# Minibinder design against a Bacteroidota phosphoesterase

The target is a phosphoesterase from Bacteroidota, possibly a single domain of it.

Target sequence: MKIGIISDTHNFLPDTAERYLKKCDEIWHAGDIGSLDLLNKIKNISFTRAVSGNIDGEIVRSEVNEFEFFKIKNIKILIIHIAGKIKVYNAKTRNLIRKNKPDILVCGHSHILKVANDEKFNLLYINPGAAGKVGFQREKTMIIFNIKKRIEDMQVIKLYK

Starting binder: MDFVVRFRIRDLYISFSADLLRHLGIIDPDDNLEAVEARLAEVEEKLRAALGDGVSNVRVERR

Computed backbone of the complex, before any changes:
Amino acid sequence: MKIGIISDTHNFLPDTAERYLKKCDEIWHAGDIGSLDLLNKIKNISFTRAVSGNIDGEIVRSEVNEFEFFKIKNIKILIIHIAGKIKVYNAKTRNLIRKNKPDILVCGHSHILKVANDEKFNLLYINPGAAGKVGFQREKTMIIFNIKKRIEDMQVIKLYK
Amino acid sequence: MDFVVRFRIRDLYISFSADLLRHLGIIDPDDNLEAVEARLAEVEEKLRAALGDGVSNVRVERR
């Protein structure tokens, strides 16, 4: 099962991202989608799990939740746009972590690619970086990997026009 | 040509691609599979620095 993780599209999906997402079995969008049209474009590519971000308006928020928790095989995943600082988190994220005990936390908001282990809460922290044009970051990125019993071949993809 | 570094963190079994390892600064931009194999102890230490002391069972595999 191939997973594509994107975030912070801000109403722009690079052609590079679309090409990689077409190869994915699931797409995880960590928020700041930008518009319903973009959300629907992504859903038409493959099965999409998406959350709302701080820039998403009422129309997008009517179609997605603020967080998603789910399992793929024995791996537990929490997606939430604004998680707070790794190992501390904000109160909402910390409560969801304690309740659900995810193996993987996926977030966005900072526009900074980060893959790190949180030893305090025993989870893998993933921010795929920003895919869209908005932000100060020089590079735009996404993450892809395979999930079976194991997380295999986790890759960073640099995104261009 | 392409390779991954496979490792364990607690109950999580995971592998990272060479591109992700380069992006995280764990290996050098020019490292190939053979270079990483030759310096696997150094790569393991960098993985632990980035991901914590719980990293174990570090191996290089051709993709």
């Amino acid at each position: 099962m191939k997973i594509g993780i994107i975030s912070d599209t801000h109403n722009f999906l690079p052609d590079t991202a679309e090409r990689y997402l077409k190869k994915c079995d699931e797409i995880w969008h960590a928020g700041d989608i930008g518009s319903l049209d973009l959300l629907n474009k992504i859903k038409n590519i493959s099965f999409t799990r998406a959350v709302s971000g701080n820039i998403d308006g009422e129309i997008v928020r009517s179609e997605v939740n603020e967080f998603e928790f789910f399992k793929i095989k024995n791996i537990k995943i929490l997606i939430i746009h604004i998680a707070g600082k790794i190992k501390v988190y904000n109160a909402k994220t910390r409560n969801l972590i304690r309740k659900n005990k995810p193996d993987i936390l996926v977030c966005g908001h900072s526009h900074i690619l980060k893959v790190a282990n949180d030893e305090k809460f025993n989870l893998l922290y993933i921010n795929p970086g920003a895919a869209g044009k908005v932000g100060f970051q020089r590079e735009k990125t996404m993450i892809i990997f395979n999930i079976k019993k194991r997380i295999e071949d986790m890759q960073v993809i640099k995104l261009y026009k | 040509m392409d390779f991954v570094v496979r490792f364990r963190i607690r109950d999580l079994y995971i592998s990272f691609s060479a591109d992700l390892l380069r992006h995280l600064g764990i290996i050098d931009p020019d490292d190939n599979l053979e270079a990483v194999e030759a310096r696997l102890a150094e790569v393991e230490e960098k993985l632990r620095a980035a991901l914590g002391d719980g990293v174990s069972n570090v191996r290089v595999e051709r993709r």

Every structure and binding effect described here is computed, not measured.

## Strand 2, the R10 loop and helix 1

The interaction between the target and the F16M variant is predicted to suffer. F16, on binder strand 2, rests against target V115 and M154, whereas methionine finds no lasting contact. The binder shifts, and its R10 loses a hydrogen bond to target N117. The rigid ring probably seats the strand better than a flexible chain does. The starting design remains the current lead.

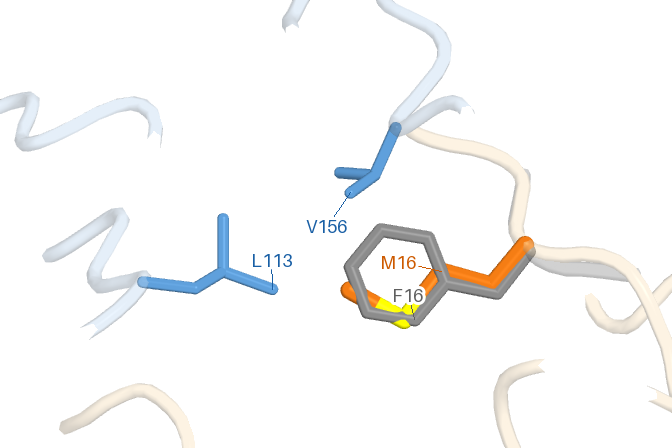
F16M near target L113 and V156, with the old binder laid onto the new pose (old side chain gray, new one orange, target residues blue). The close-ups each come from a single predicted structure, whose polar contacts are dashed; the text counts only contacts that most of the models share.

With R10G, the binder is expected to bind less avidly. The loop residue R10 hydrogen-bonds to target N117 and the backbone of N122, and also lies against N122. The mutant has no reliable pose, plausibly because glycine removes those anchors and loosens the loop.

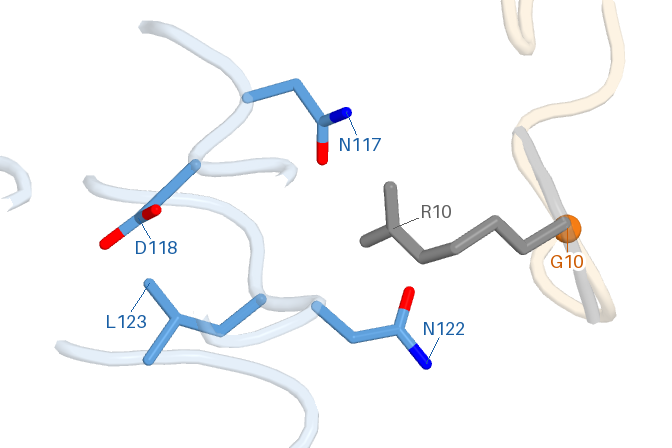
R10G with target N117, D118, N122 and L123.

Summary for L24F: a predicted setback. L24, on helix 1, only grazes target V115, while phenylalanine packs against both K114 and V115. Elsewhere, binder D53 loses its backbone hydrogen bond to target E119. The ring may gain its contacts at the expense of the wider fit.

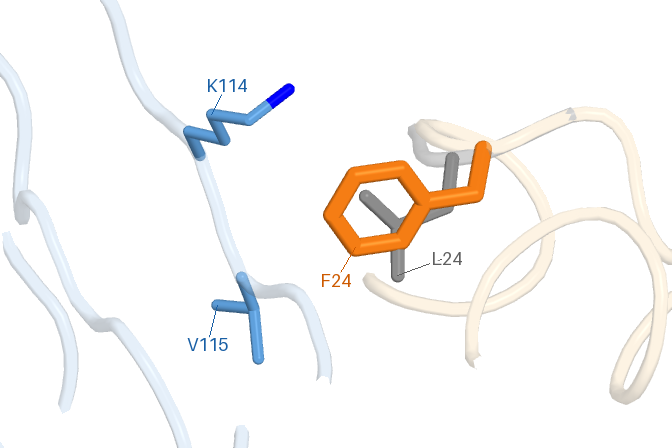
L24F with target K114 and V115.

The modelled interaction also weakens with L20F. L20, a turn earlier on helix 1, sits against target M154 and V156, and phenylalanine adds V115. However, binder L51 loses both its packing and its backbone hydrogen bond with target N117, which suggests that extra bulk here disturbs the seating of helix 2.

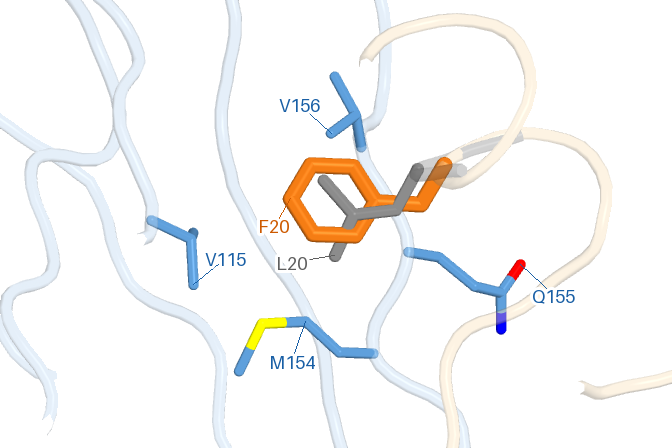
L20F with target V115, M154, Q155 and V156.

## The strands and loops

With R10T, L12V and G52K together, the binder is predicted to bind far less avidly, and its placement becomes uncertain. The swaps remove the arginine that bonds to target N117 and N122, shorten the strand 2 leucine that covers target L124 and I151, and put a charge in a loop that skims target E119. Their effects cannot be separated, though R10G makes the missing arginine a suspect.

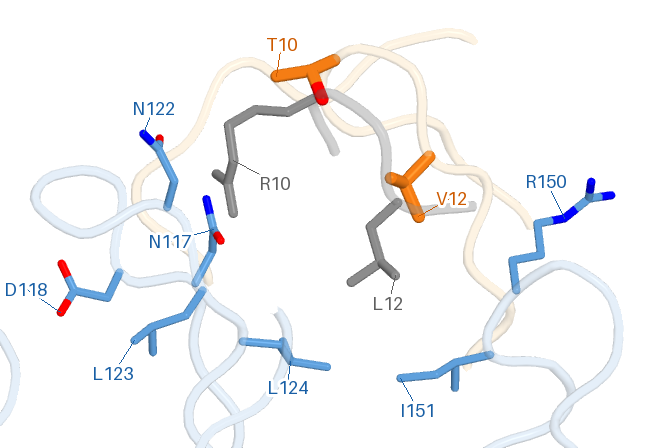
R10T and L12V with target N117, N122, L124, I151 and nearby residues.

Summary for V4N, I14E and S15K: a large predicted setback, with no dependable pose. In the current lead, V4 touches target D153, I14 packs against I151, and S15 pairs backbone to backbone with I151, D153 and M154. Two new charges in this closely paired strand may be hard to accommodate, but no one swap can be blamed.

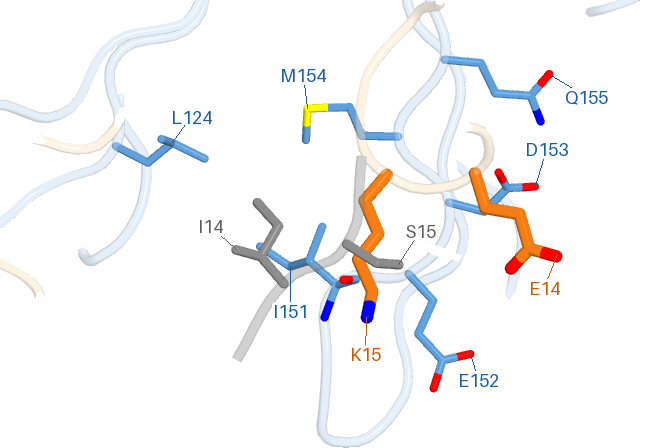
S15K and I14E with target L124 and I151 to Q155, the variant laid onto the earlier design's pose.

The interaction between the target and the I9F, Y13L and G52D variant suffers badly in the prediction. I9 normally lies against target N117, while Y13 rests on R150 and pairs with the I151 backbone. The mutant cannot be placed with confidence. A bulky ring at 9 or an acid near target E119 could each contribute.

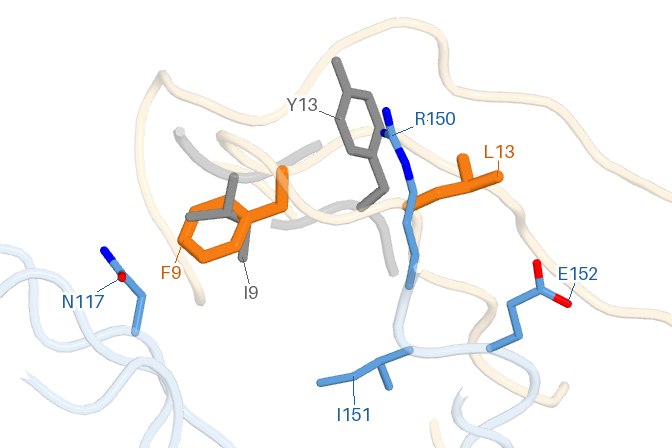
Y13L and I9F with target N117, R150, I151 and E152.

With R63N, the computed binding is less avid and the pose is uncertain. The binder's C-terminal arginine packs against target D153 and forms a salt bridge with it. Asparagine is shorter and neutral, so losing that charge pair is a likely cause.

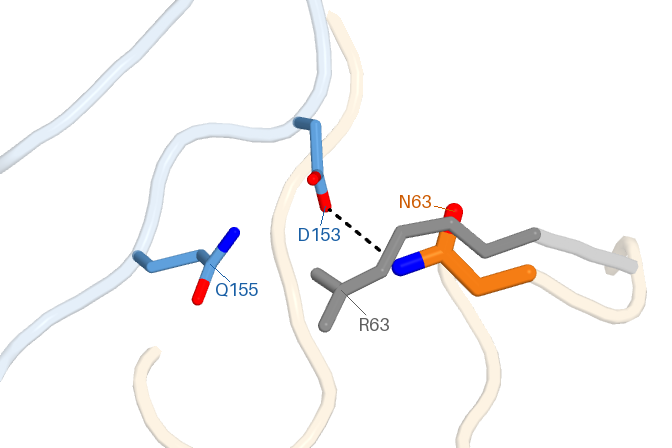
R63N with target D153 and Q155.

Summary for S15Y: a large predicted setback, again without a credible pose. Besides its strand pairing, S15 makes a further hydrogen bond to the backbone of target D153. Tyrosine also has a hydroxyl, but carries it on a large ring that probably keeps the two strands apart. The current lead is still the starting design.

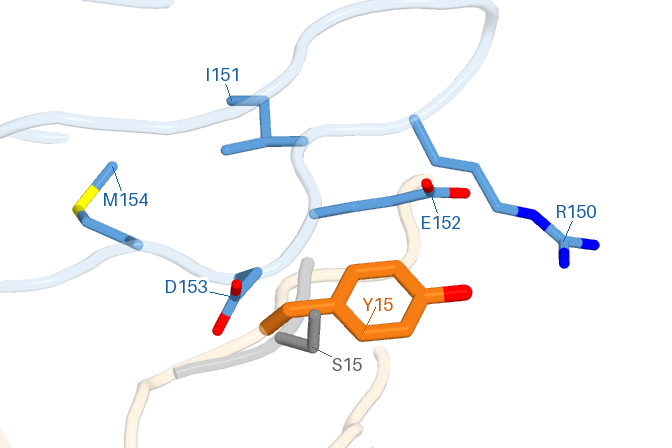
S15Y with target R150 to M154, the variant laid onto the earlier design's pose.

## The helices and the paired strand

The interaction between the target and the H23Y, A50L and L51M variant is predicted to benefit. On helix 1, H23 touches only target L113, while tyrosine also reaches T141, V156 and K158 and hydrogen-bonds to E139. On helix 2, A50 has no stable contact, but leucine meets target A116. M51 keeps the packing of L51 against A116 and N117 and its backbone hydrogen bond to N117. Broader coverage by both helices may explain the gain, though no swap is isolated. All three carry forward into the current lead.

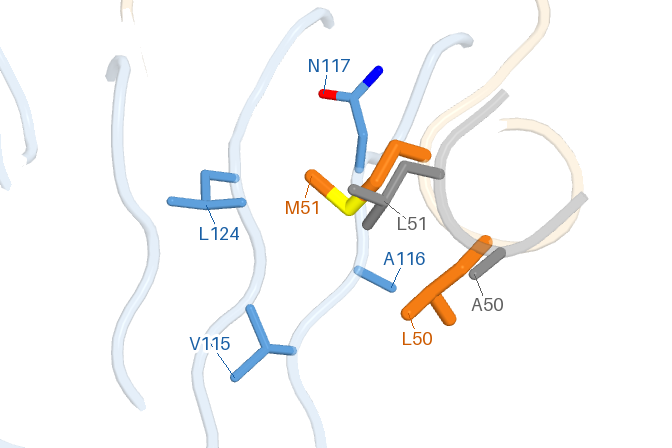
L51M and A50L with target V115, A116, N117 and L124.

With S15E, the binder is expected to bind far less avidly. Glutamate touches target Q155 and keeps the backbone pairing with M154, but the bonds to I151 and D153 disappear, and binder I14 leaves I151. Target E152 and D153 may repel the new acid. Still, the lysine and tyrosine mutants also fare badly, so size is the likelier common problem.

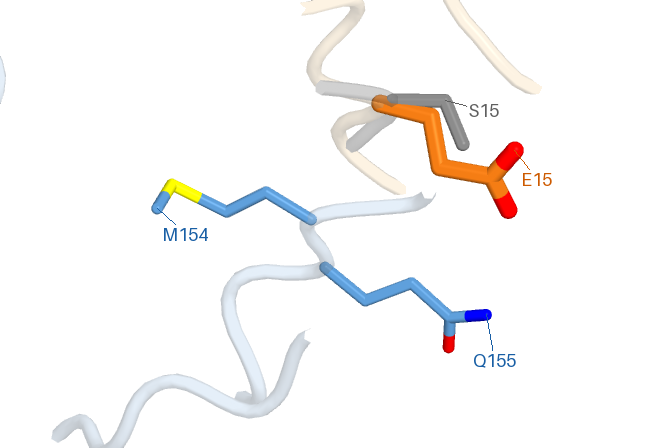
S15E with target M154 and Q155, the old binder laid onto the new pose.

Summary for E37R, L50A and M51L: a large predicted setback. Position 37, on helix 2, makes no lasting target contact with either charge. The other two swaps restore the starting residues: A50 only brushes target A116, and L51 keeps the contacts of M51. These small changes hardly explain so large a drop. The L50 and M51 pair may matter, but the charge reversal clouds that reading.

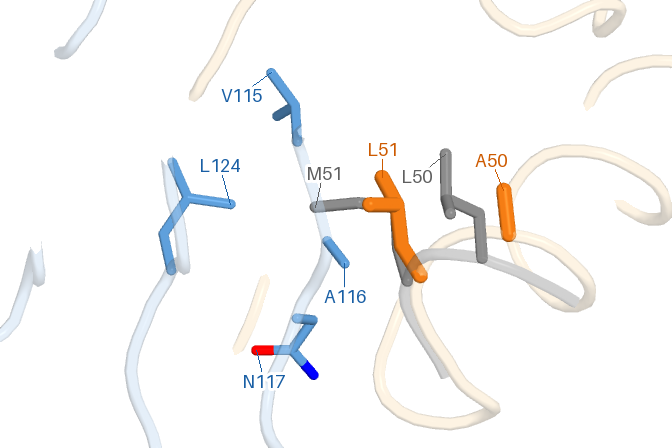
M51L and L50A with target V115, A116, N117 and L124.

The modelled interaction suffers greatly with S17I, and no trustworthy pose emerges. S17, on strand 2, pairs with the backbone of target M154, makes another hydrogen bond to that backbone and touches Q155. Isoleucine has no hydroxyl, and its branched side chain may crowd the pairing.

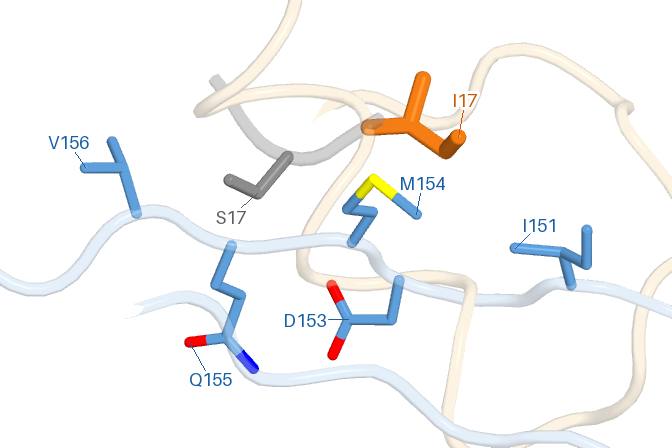
S17I with target I151 and D153 to V156, the variant laid onto the earlier design's pose.

## Around target N117, V115 and the strand edge

With I9M, the binder is predicted to bind less avidly. I9, on strand 1, packs against target N117, and methionine keeps that contact while adding L124. The contacts do not explain the decline, although branched isoleucine generally suits a strand well.

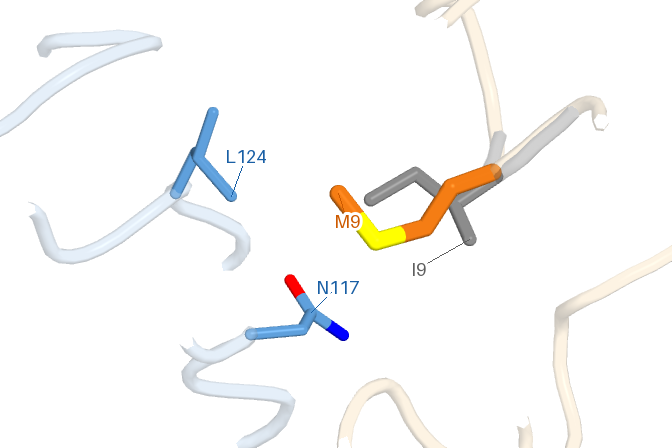
I9M with target N117 and L124.

Summary for L24Q: a predicted improvement. Leucine makes only glancing contact with target L113 and V115. Glutamine packs against both and hydrogen-bonds to the V115 backbone, while binder L50 gains a backbone-to-backbone bond with target N117. Taken with L24F, this suggests that the site rewards a partner for its backbone more than added hydrophobic bulk. Q24 joins the current lead.

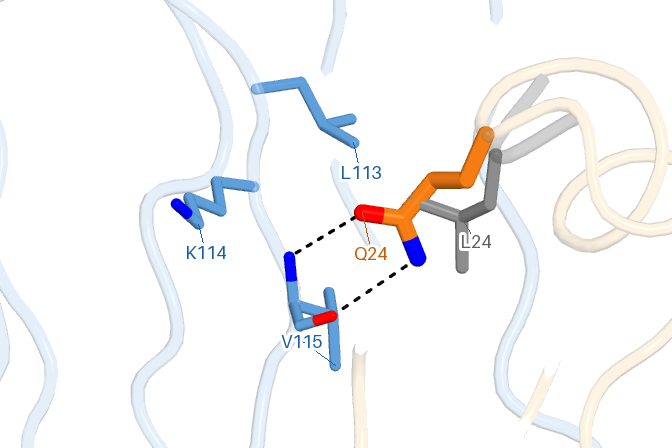
L24Q with target L113, K114 and V115.

The interaction between the target and the Y13G variant is essentially unaffected in the prediction. Glycine gives up the ring's contact with target R150 but keeps the backbone bond to I151. Binder L12 gains a contact with I151, and R10 loses its bond to the N122 backbone. Position 13 seems to contribute mainly through its backbone. The current lead keeps Y13.

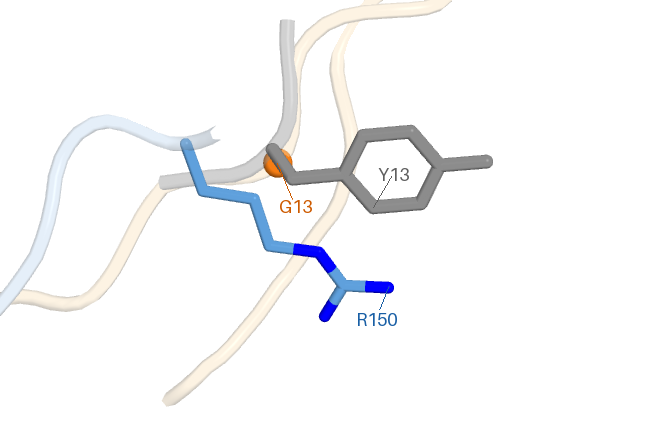
Y13G with target R150.

With R10Q, L50D and M51L, the computed binding is far less avid. Q10 merely skims target N117, E119 and N122, without arginine's hydrogen bonds. D50 loses the backbone bond to N117 and hardly meets A116, while L51 retains the contacts of M51. Binder Y23 and Q24 also lose contact with target K158 and L113, respectively. Weaker anchoring around N117 is a plausible cause, but the swaps are not tested separately.

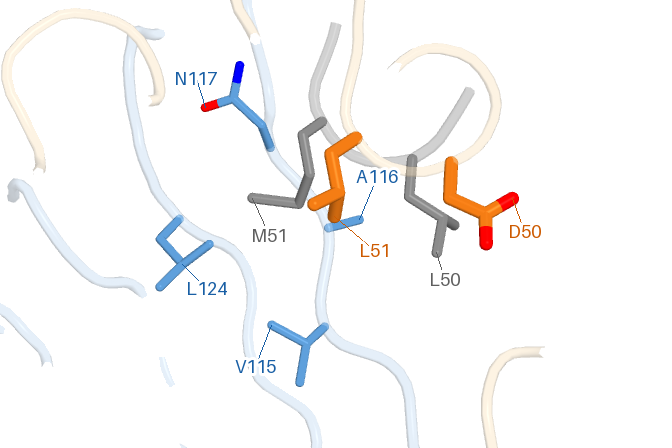
M51L and L50D with target V115, A116, N117 and L124.

Summary for D19S: a predicted improvement. D19, on helix 1, scarcely reaches target V156, whereas serine hydrogen-bonds to its backbone. A small neutral hydroxyl can donate or accept a bond, and probably fits this strand edge better than a carboxylate. The swap is kept.

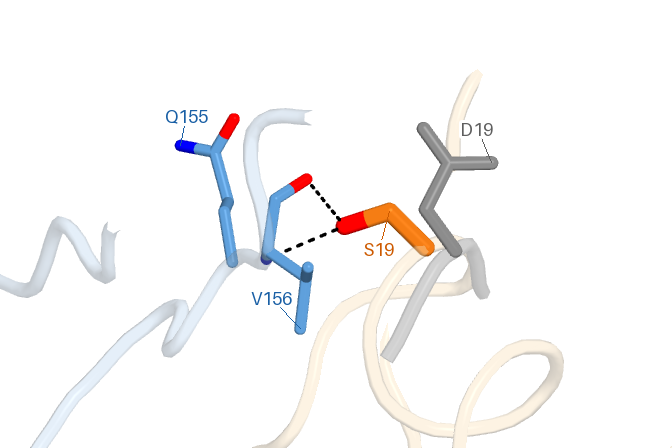
D19S with target Q155 and V156.

## What the target wants

The best design carries D19S, H23Y, L24Q, A50L and L51M. It has a confidently modelled interface and is predicted to bind far better than the start.

Final binder: MDFVVRFRIRDLYISFSASLLRYQGIIDPDDNLEAVEARLAEVEEKLRALMGDGVSNVRVERR

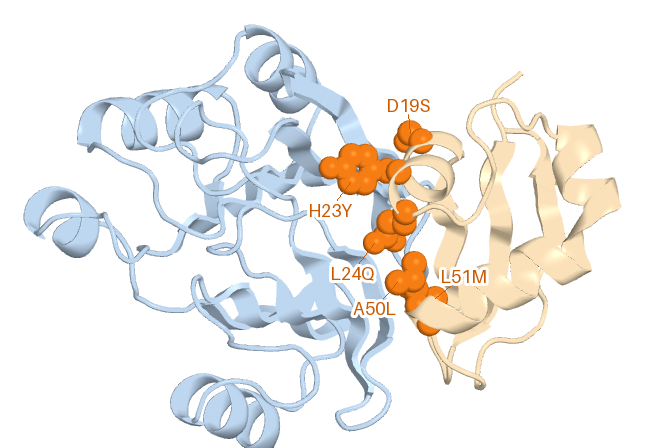
The whole final complex, with the target pale blue, the binder pale orange and side chains that differ from the start as orange spheres.

The predictions favor a binder strand paired with the target's I151 to M154 stretch. They prefer small serines at binder positions 15 and 17, where every larger residue tried comes with a steep decline. Beside this strand, F16 and L20 cover the hydrophobic patch of target V115, M154 and V156. The ring of Y13 appears dispensable.

On helix 1, the predictions favor neutral polar side chains that meet the target backbone: S19 for V156 and Q24 for V115. Around target A116 and N117, they favor I9 and a hydrogen-bonding arginine at 10. Y23, L50 and M51 are supported as a group, with the tyrosine spreading from target L113 to K158. Arginine is also preferred at 63, beside target D153.

The changes to avoid are crowding the paired strand, replacing either of those arginines, and putting phenylalanine at 20 or 24 or methionine at 9 or 16. Extra hydrophobic contact alone is not enough to improve predicted binding here.